Scientist: The target is the UPF0102 protein RT761_00070 from Atribacterota, or possibly one domain of it. The site is a mostly helical surface with neighbouring loops and a strand, and the binder is an antibody Fv.

Target sequence: MESTSKRIGQMGEEIASRIVTRRGKMKIIERNYRSRIGEIDIIARDRNTLVFIEVKTRAVLNAGFPEDSVTQYKQEKIRKVALYYLMSHGYNPNSIVFRFDVVSITFTGNDFAHPSIKYYKNAF

Starting Fv: VH: QVQLVQSGAEVKKPGSSVKVSCKASGGTFSSVFIHWVRQAPGQGLEWMGIIHPKRGVTYYNQRFKGRVTITADESTSTAYMELSSLRSEDTAVYYCARSKPFSYMLFAMDVWGQGTLVTVSS VL: DIVMTQTPLSLSVTPGQPASISCRSSQSIPKLFGITLLHWYLQKPGQSPQLLIYEVSNRFSGVPDRFSGSGSGTDFTLKISRVEAEDVGVYYCMQYSPGSTTFGQGTKLEIK

Backbone model:
């Protein structure tokens, strides 16, 4: 059965894409980049900066203070996937301007039309 | 079990070129990096360059820029290193080696070829 | 270019005794995306090099726990707690950077 959790994740990814392009004025290069060591949810260009974006999506019963941080283990994994991406695409990691951002999207109760959205630039 | 098998030894004259092959067996070629490293007789290891075979992206040691060309053929799982304008100082054993990001060992060379002796003499 | 300098260049050790090999870089090896790409290799006589330690301190599969790596910045060390006859060969450190990857000059380990 297509779970409610899967649909919420898909909604979160779409919302994140719109935030990146419409409000952030960034150009999405790739969505759901996959390698054998992990995934990057969104890769975008912000002028001369390459931006690697992690999307956190969750649904909670009540508005609270859910943890928006990315674990240290997940951060290390994302960094390795980003390094692989750069090297496989002809970039020099020592000279390219890059950053890691997080988009946190929280649906509260039954209100899926008005999620809480937080964008963390240079989150790690 | 992945193996890298290199072409046989070569004797070359100064000013000529050599092309060494490195064939991968027992694994995929498309998601790894292939490095080339040489070792002159009685000397240490010298890194020459790297290729991502699927995308054809290369990075070279600047000391060899202009003389080294690294290529790959995904359909035959074979990487090549060509060194031009050979000199007697280029006499060395040439190794290929792979690094495989999906084992979390970024750019560590975990599998090495057997080496190819290239002798440059008149 | 980052120059990697190993000391000593040659080392003669009685079996069962410890050994220590230093690898020093000419400038701080930056953490590339939070990762220090400093690796150690062993080349046994007549063989191709083999990976021992990756990312400063991680033992490669099948490497005995008597081998350990440590360090940061410009100073890195490979230690063998008890040298065995099979440990004979030349040890190399290597730092990886795109287009500027360099090896140390090697440390030859021999048994007394």
């Amino acid at each position: 059965m297509e779970s409610t959790s899967k649909r919420i994740g898909q909604m979160g990814e779409e919302i994140a894409s719109r935030i990146v392009t419409r409000r952030g004025k960034m150009k999405i290069i790739e969505r759901n980049y996959r390698s054998r060591i992990g995934e990057i949810d969104i890769i975008a260009r912000d002028r001369n900066t390459l931006v690697f974006i992690e999307v956190k999506t969750r649904a909670v019963l009540n508005a609270g203070f859910p943890e928006d941080s990315v674990t240290q283990y997940k951060q290390e994994k994302i960094r390795k996937v980003a390094l692989y991406y750069l090297m496989s695409h002809g970039y020099n990691p020592n000279s390219i301007v890059f950053r890691f951002d997080v988009v946190s999207i929280t649906f509260t109760g039954n209100d899926f039309a008005h999620p809480s959205i937080k964008y963390y630039k240079n989150a790690f | 079990q992945v193996q890298l098998v290199q072409s046989g030894a070569e004797v070359k004259k100064p000013g000529s070129s050599v092309k060494v092959s490195c064939k991968a067996s027992g694994g995929t070629f498309s998601s790894v990096f292939i490095h080339w490293v040489r070792q002159a007789p009685g000397q240490g290891l010298e890194w020459m360059g790297i290729i991502h075979p699927k995308r054809g992206v290369t990075y070279y040691n600047q000391r060899f820029k202009g003389r080294v060309t690294i290529t790959a053929d995904e359909s035959t799982s074979t990487a090549y290193m060509e060194l031009s304008s050979l000199r007697s100082e280029d006499t060395a054993v040439y190794y290929c080696a792979r690094s495989k990001p999906f084992s979390y060992m970024l750019f560590a060379m975990d599998v090495w070829g057997q080496g190819t002796l290239v002798t440059v003499s008149s | 270019d980052i120059v990697m300098t190993q000391t000593p260049l040659s080392l003669s050790v009685t079996p069962g005794q410890p050994a220590s090999i230093s690898c020093r870089s000419s400038q701080s090896i930056p953490k590339l995306f939070g990762i220090t790409l400093l690796h150690w290799y062993l080349q046994k006589p007549g063989q191709s090099p083999q990976l021992l330690i990756y990312e400063v301190s991680n033992r490669f599969s099948g490497v005995p726990d008597r081998f350990s790596g440590s360090g940061s910045g410009t100073d890195f060390t490979l230690k063998i707690s008890r040298v065995e006859a099979e440990d004979v060969g030349v040890y190399y450190c290597m730092q990886y950077s795109p287009g500027s990857t360099t090896f140390g000059q090697g440390t030859k380990l021999e048994i007394k």

Colleague: All structures and outcomes here are computed, and only experiments could confirm them. Numbering is sequential along each chain. Antibody residues are marked heavy-chain or light-chain, and the rest are the target's. Each round is compared with the parent, the best design so far.

Scientist: What happens with light-chain Ile35→Trp + Pro98→Met? The isoleucine touches Lys80, and the proline touches Met87 and Pro93.

Colleague: The pair is predicted to be harmful. No reliable binding arrangement emerges, so the new contacts are unknown. Added bulk may be responsible.

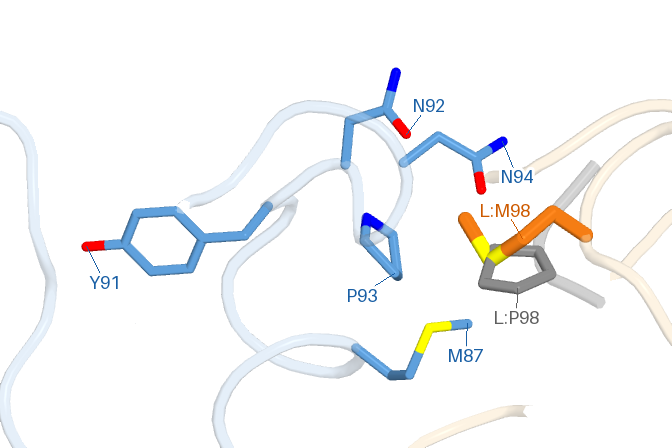
Light-chain Pro98→Met near Met87 and Pro93, with the old side chain gray, the new one orange and target residues blue. Here and below, any dashes link polar atoms that lie close in one sampled model; some don't hold up in repeat predictions, and the text doesn't count them.

Scientist: And heavy-chain Tyr59→Trp + light-chain Leu32→Phe? The tyrosine hydrogen-bonds to the backbone of Met87 and Tyr91, while the leucine meets Leu83 and Pro93.

Colleague: This is inferior by the score, again without a dependable complex. Larger rings may fit poorly, and tryptophan lacks tyrosine's hydroxyl.

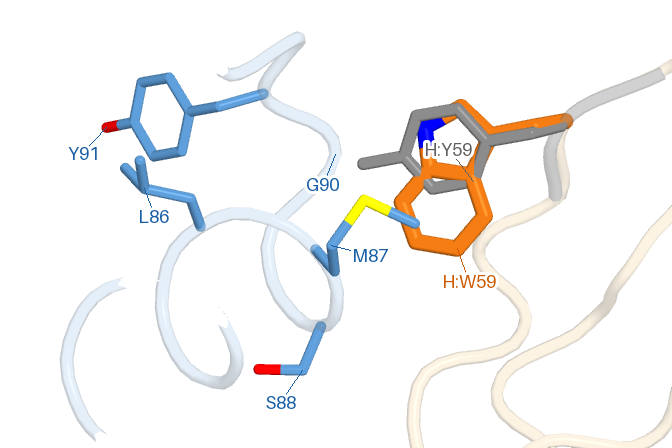
Heavy-chain Tyr59→Trp, overlaid on the parent's pose, near Met87, Gly90 and Tyr91.

Scientist: Next is heavy-chain Ser31→Asp + Lys100→Asp. The serine grazes Arg36 and Tyr84, and the lysine has no lasting contact.

Colleague: It is far superior by the score and becomes the parent. Both aspartates form salt bridges with Arg36, and the backbone of heavy-chain Asp31 hydrogen-bonds to Tyr84. Heavy-chain Phe102 also reaches Ile37. A more negative surface probably suits the positive arginine, though neither mutation can take sole credit.

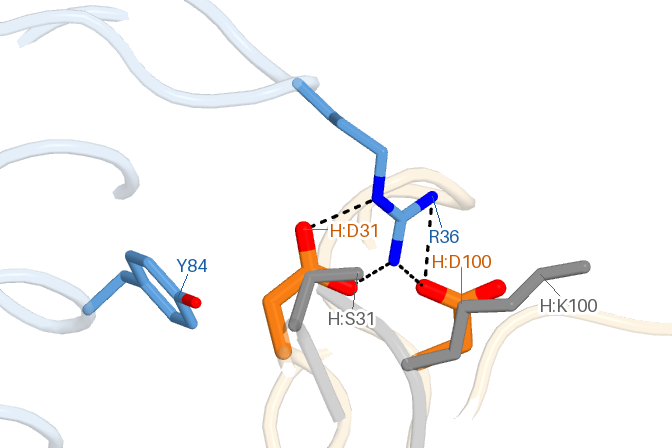
Heavy-chain Ser31→Asp + Lys100→Asp with Arg36 and Tyr84.

Scientist: What about heavy-chain Phe102→Gly + light-chain Tyr96→Phe? The old phenylalanine lies against Arg36 and Ile37, the tyrosine against Met87.

Colleague: The pair is predicted to be helpful and is carried forward. Light-chain Phe96 keeps the Met87 contact, which apparently needs no hydroxyl. The glycine hardly reaches the target and heavy-chain Thr28 loses Arg36, so the contacts leave the gain unexplained.

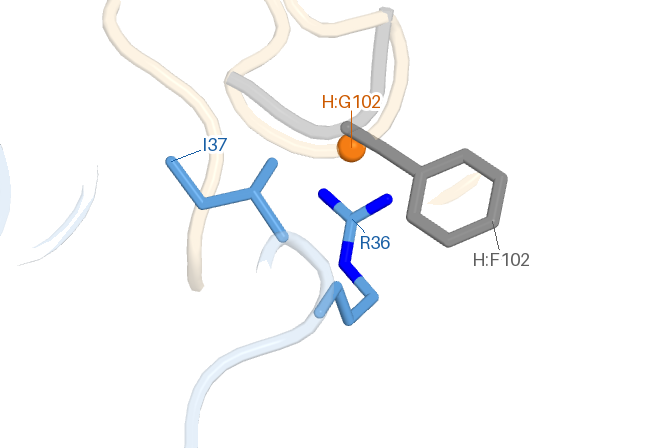
Heavy-chain Phe102→Gly beside Arg36 and Ile37.

Scientist: Take heavy-chain His52→Tyr + Asp100→Lys. The histidine hydrogen-bonds to Tyr84 and touches Ser88, and the aspartate pairs with Arg36.

Colleague: They are predicted to be harmless, and the parent stays. The tyrosine keeps only Ser88, the lysine puts positive charge beside Arg36, and heavy-chain Asp31 loses its salt bridge too. The contacts don't explain this tolerance, but those bridges seem dispensable here.

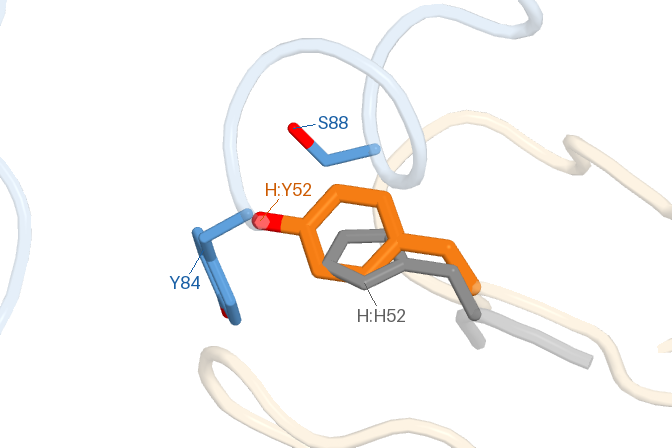
Heavy-chain His52→Tyr with Tyr84 and Ser88.

Scientist: And heavy-chain His52→Tyr + Arg55→Tyr? Alongside that same histidine, the arginine touches His89 and hydrogen-bonds to the Ser88 backbone.

Colleague: By the score it is about level, so neither is kept. Heavy-chain Tyr52 bonds to Tyr84 and touches Ser88, plausibly standing in for histidine. Heavy-chain Tyr55 retains only His89.

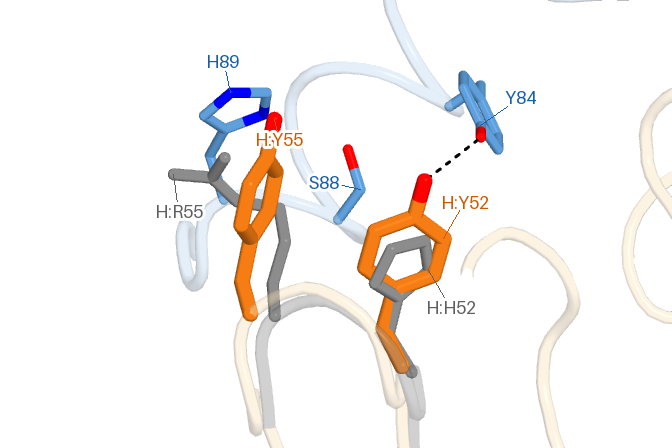
Heavy-chain His52→Tyr + Arg55→Tyr near Tyr84, Ser88 and His89.

Scientist: How does heavy-chain Pro101→Ala + Tyr104→Leu fare? The proline contacts Ile37 and Tyr84, and the tyrosine rests on Lys77 and Lys80.

Colleague: The prediction is harmless, with the parent unchanged. Alanine still touches Tyr84, and leucine preserves a hydrogen bond from its backbone to Lys80. That bond needs no ring, which may explain the tolerance.

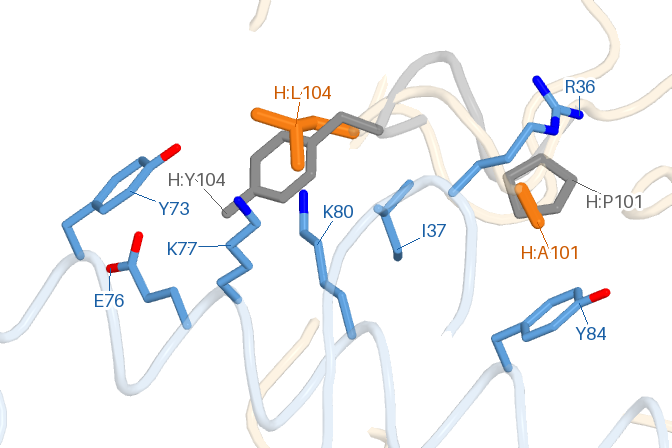
Heavy-chain Pro101→Ala + Tyr104→Leu among Ile37, Lys77, Lys80 and Tyr84.

Scientist: What of heavy-chain His52→Tyr + light-chain Ser97→Met? The histidine meets Tyr84 and Ser88, while the serine just brushes Asn94.

Colleague: It roughly ties by the score and is set aside. Tyrosine keeps both partners and methionine rests on Asn94, but light-chain Leu32 loses Pro93. Small gains and losses may cancel.

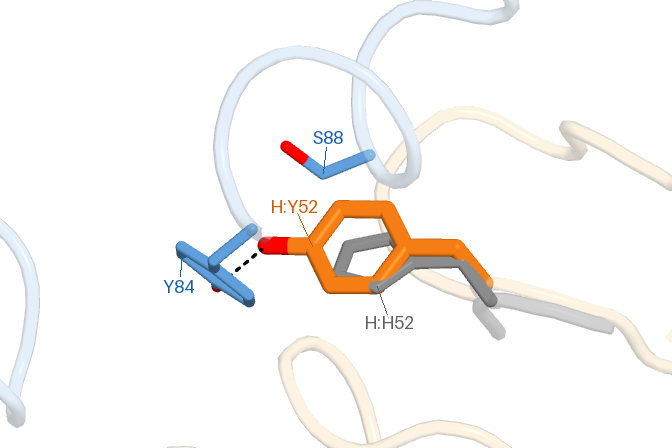
Heavy-chain His52→Tyr beside Tyr84 and Ser88.

Scientist: Consider light-chain Pro30→Lys + Phe33→Ala. The proline skims Asn94. The phenylalanine sits among Phe52, Arg79, Ala82, Leu83, Leu86, Phe98 and Phe100.

Colleague: This variant is superior by the score and becomes the parent. Alanine still touches Arg79 and Phe98, its backbone still bonded to Arg79. Lysine only skims Asn94, but light-chain Ser97 gains a hydrogen bond there. The loops may settle more comfortably, though the contacts don't explain why losing so much packing is affordable.

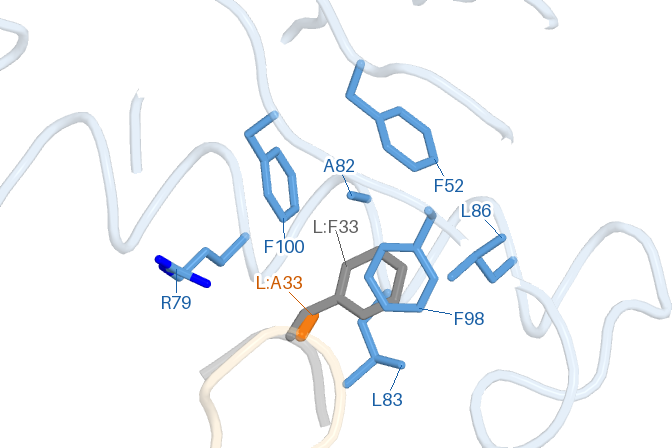
Light-chain Phe33→Ala among Arg79, Leu83, Phe98 and Phe100.

Scientist: Now heavy-chain Arg55→His + light-chain Phe96→Ala? The arginine hydrogen-bonds to Ser88 and His89, and the phenylalanine leans on Met87.

Colleague: Together they are predicted to be harmful. Histidine keeps the Ser88 bond but only touches His89. Alanine leaves Met87, and light-chain Ser97 loses its Asn94 bond. Uncovering the nonpolar methionine is a likely cost.

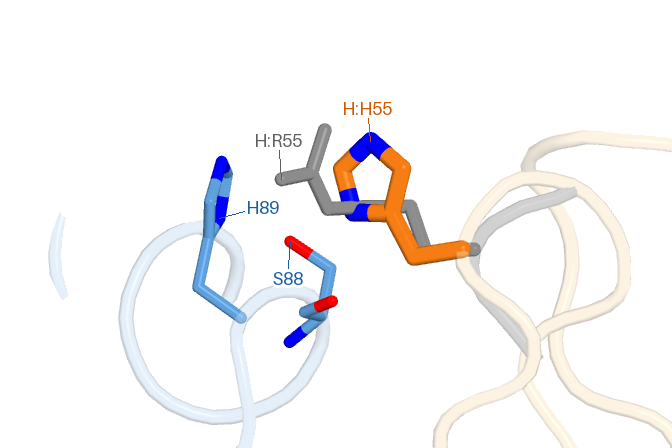
Heavy-chain Arg55→His with Ser88 and His89.

Scientist: And heavy-chain Arg55→Tyr + Phe107→Trp? The arginine holds Ser88 and His89, while the phenylalanine covers Leu83 and Met87.

Colleague: That comes out inferior by the score. Tyrosine touches Ser88 without hydrogen bonds, and tryptophan keeps both partners. Since heavy-chain Tyr55 is tolerated in another pairing, the bulkier tryptophan is the suspect, although this round doesn't isolate it.

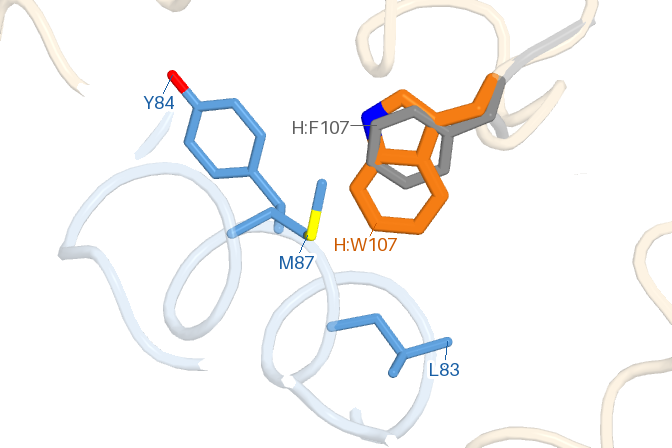
Heavy-chain Phe107→Trp near Leu83, Tyr84 and Met87.

Scientist: What about heavy-chain Arg55→Ala + Leu106→Glu? This replaces the same arginine and a leucine lying on Lys80 and Leu83.

Colleague: The pair is predicted to be harmless, but isn't adopted. Alanine scarcely reaches Ser88, while glutamate keeps both of leucine's contacts. Its charge near Lys80 might offset the losses, though no salt bridge appears.

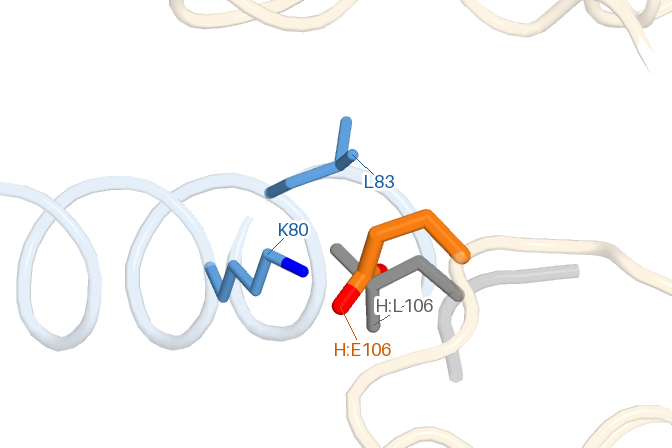
Heavy-chain Leu106→Glu beside Lys80 and Leu83.

Scientist: Next is light-chain Ile35→Val + Pro98→Leu. The isoleucine now touches Arg79 and Lys80, and the proline touches Met87 and Pro93.

Colleague: By the score, this is inferior. Valine loses Arg79. Leucine adds Asn92, but light-chain Leu32 loses Pro93 and heavy-chain Tyr59 no longer rests on Tyr91. The larger residue may displace its neighbours.

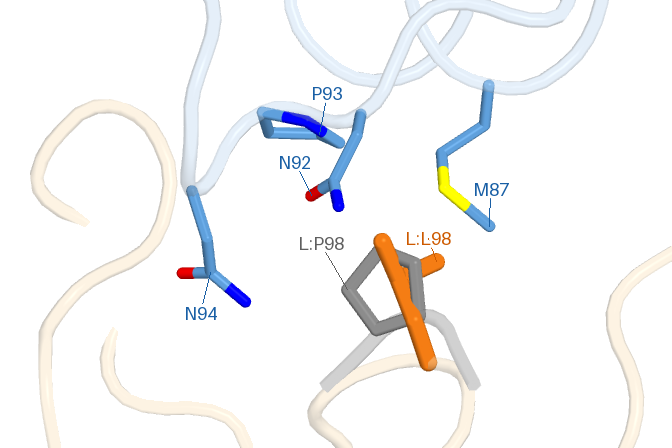
Light-chain Pro98→Leu near Met87, Asn92 and Pro93.

Scientist: How about heavy-chain Val57→His + light-chain Leu37→Lys? The valine lies along Ser88, His89 and Gly90, and the leucine grazes Leu83.

Colleague: The predicted effect is harmful. Histidine loses Ser88, and heavy-chain Arg55 loses its hydrogen bond there. Lysine still grazes Leu83. Either the ring's shape or a charge beside that nonpolar residue could be responsible.

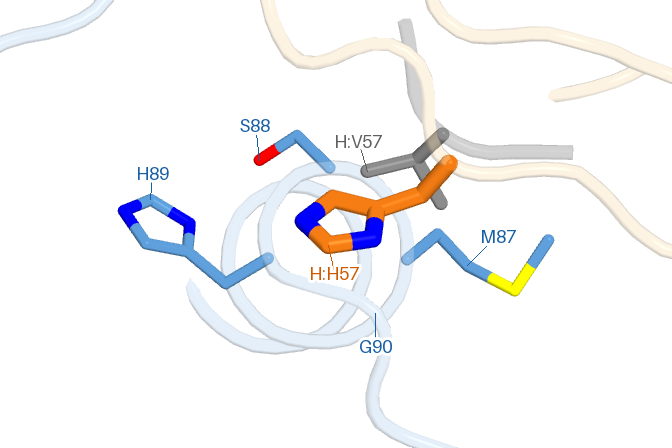
Heavy-chain Val57→His with Ser88, His89 and Gly90.

Scientist: And heavy-chain Asp31→Ser + Leu106→Phe? The aspartate engages Arg36 and Tyr84, and the leucine meets Lys80 and Leu83.

Colleague: The score hardly moves, so the parent stands. Serine hydrogen-bonds to Arg36, and phenylalanine adds Ile37 and Tyr84. Broader packing may make up for the lost salt bridge.

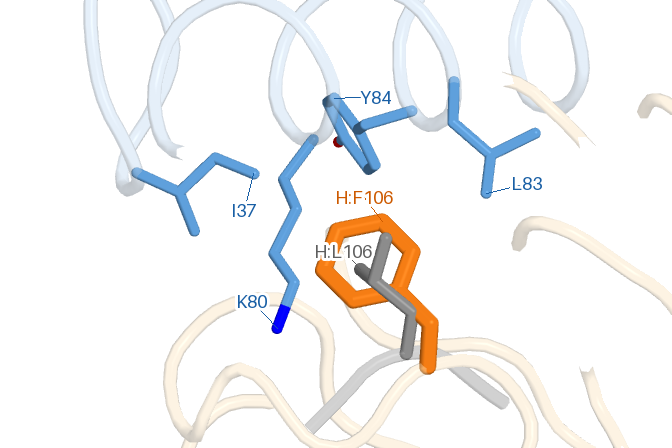
Heavy-chain Leu106→Phe among Ile37, Lys80, Leu83 and Tyr84.

Scientist: What does heavy-chain Asp31→Lys + light-chain Pro98→Asn do? The aspartate pairs with Arg36, and the proline sits on Met87 and Pro93.

Colleague: It is predicted to be harmless, and is not carried forward. Lysine loses Arg36, but its backbone still bonds to Tyr84. Asparagine keeps Met87 and hydrogen-bonds to Asn92. That bond may compensate, or heavy-chain Asp100 may suffice for Arg36.

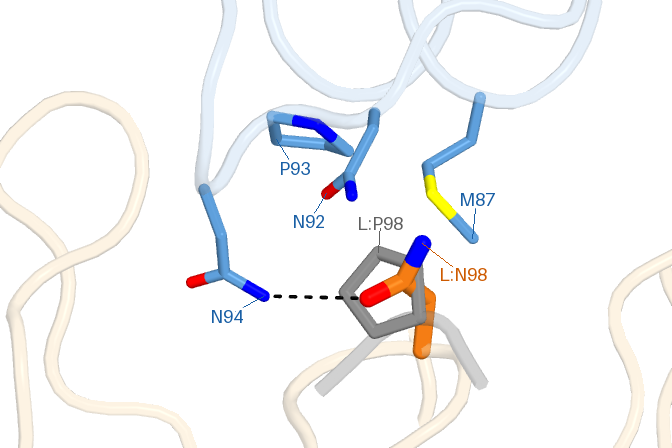
Light-chain Pro98→Asn near Met87, Asn92 and Pro93.

Scientist: And heavy-chain Tyr59→Leu + light-chain Leu37→Lys? The tyrosine rests on Met87, Gly90 and Tyr91, hydrogen-bonding to the target's backbone, while the old leucine brushes Leu83.

Colleague: This one is inferior by the score. Heavy-chain Leu59 hardly reaches Met87, and the lysine has no lasting contact. Losing the tyrosine's ring and hydroxyl probably matters, but the lysine appears in another harmful pair and may share the blame.

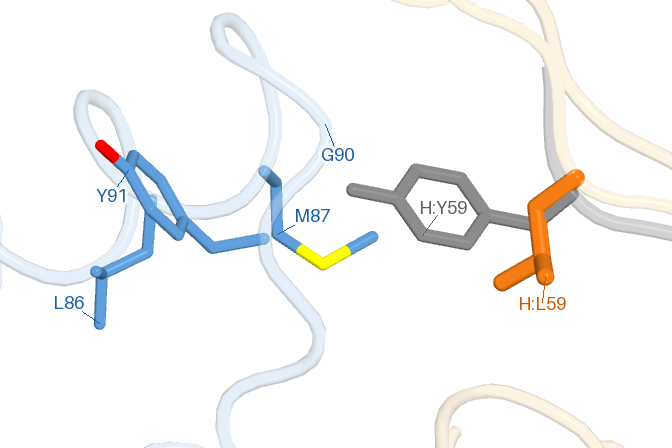
Heavy-chain Tyr59→Leu beside Met87, Gly90 and Tyr91.

Scientist: Which design ranks highest overall?

Colleague: The one with heavy-chain Ser31→Asp + Lys100→Asp + Phe102→Gly and light-chain Pro30→Lys + Phe33→Ala + Tyr96→Phe. It is far superior to the start by the score, and its interface is confidently predicted.

Its sequence: VH: QVQLVQSGAEVKKPGSSVKVSCKASGGTFSDVFIHWVRQAPGQGLEWMGIIHPKRGVTYYNQRFKGRVTITADESTSTAYMELSSLRSEDTAVYYCARSDPGSYMLFAMDVWGQGTLVTVSS VL: DIVMTQTPLSLSVTPGQPASISCRSSQSIKKLAGITLLHWYLQKPGQSPQLLIYEVSNRFSGVPDRFSGSGSGTDFTLKISRVEAEDVGVYYCMQFSPGSTTFGQGTKLEIK

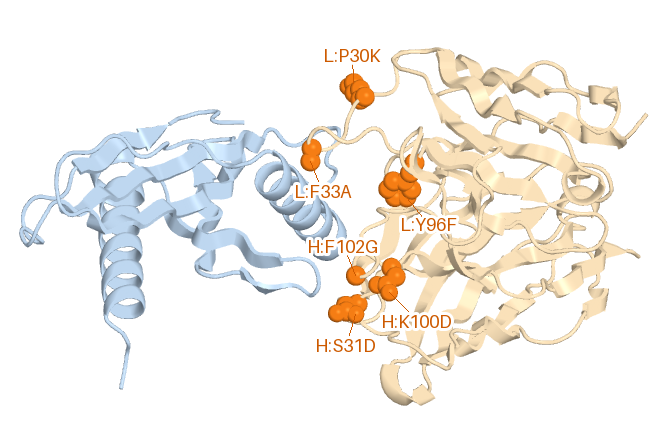
The whole final complex, with the target pale blue, the binder pale orange and side chains that differ from the start as orange spheres.

Scientist: So what does this target want from a binder?

Colleague: The predictions favor nonpolar cover over Leu83 and Met87, from heavy-chain Phe107 and light-chain Leu32 and Phe96. Beside that patch, they favor heavy-chain Tyr59 bonding to the target's backbone, compact heavy-chain Val57 against Ser88, and light-chain Ile35 along Arg79 and Lys80. Acids at heavy-chain 31 and 100, facing Arg36, together bring the largest predicted gain, although each can be replaced in some pairings.

Small residues suit heavy-chain 102 and light-chain 33, while heavy-chain 52, 55 and 106 accept varied side chains. The predictions discourage extra bulk at heavy-chain 57, 59 and 107, large nonpolar residues at light-chain 98, lysine at light-chain 37, and removing the ring at heavy-chain 59 or light-chain 96. Because the mutations come in pairs, each single-position preference remains an inference.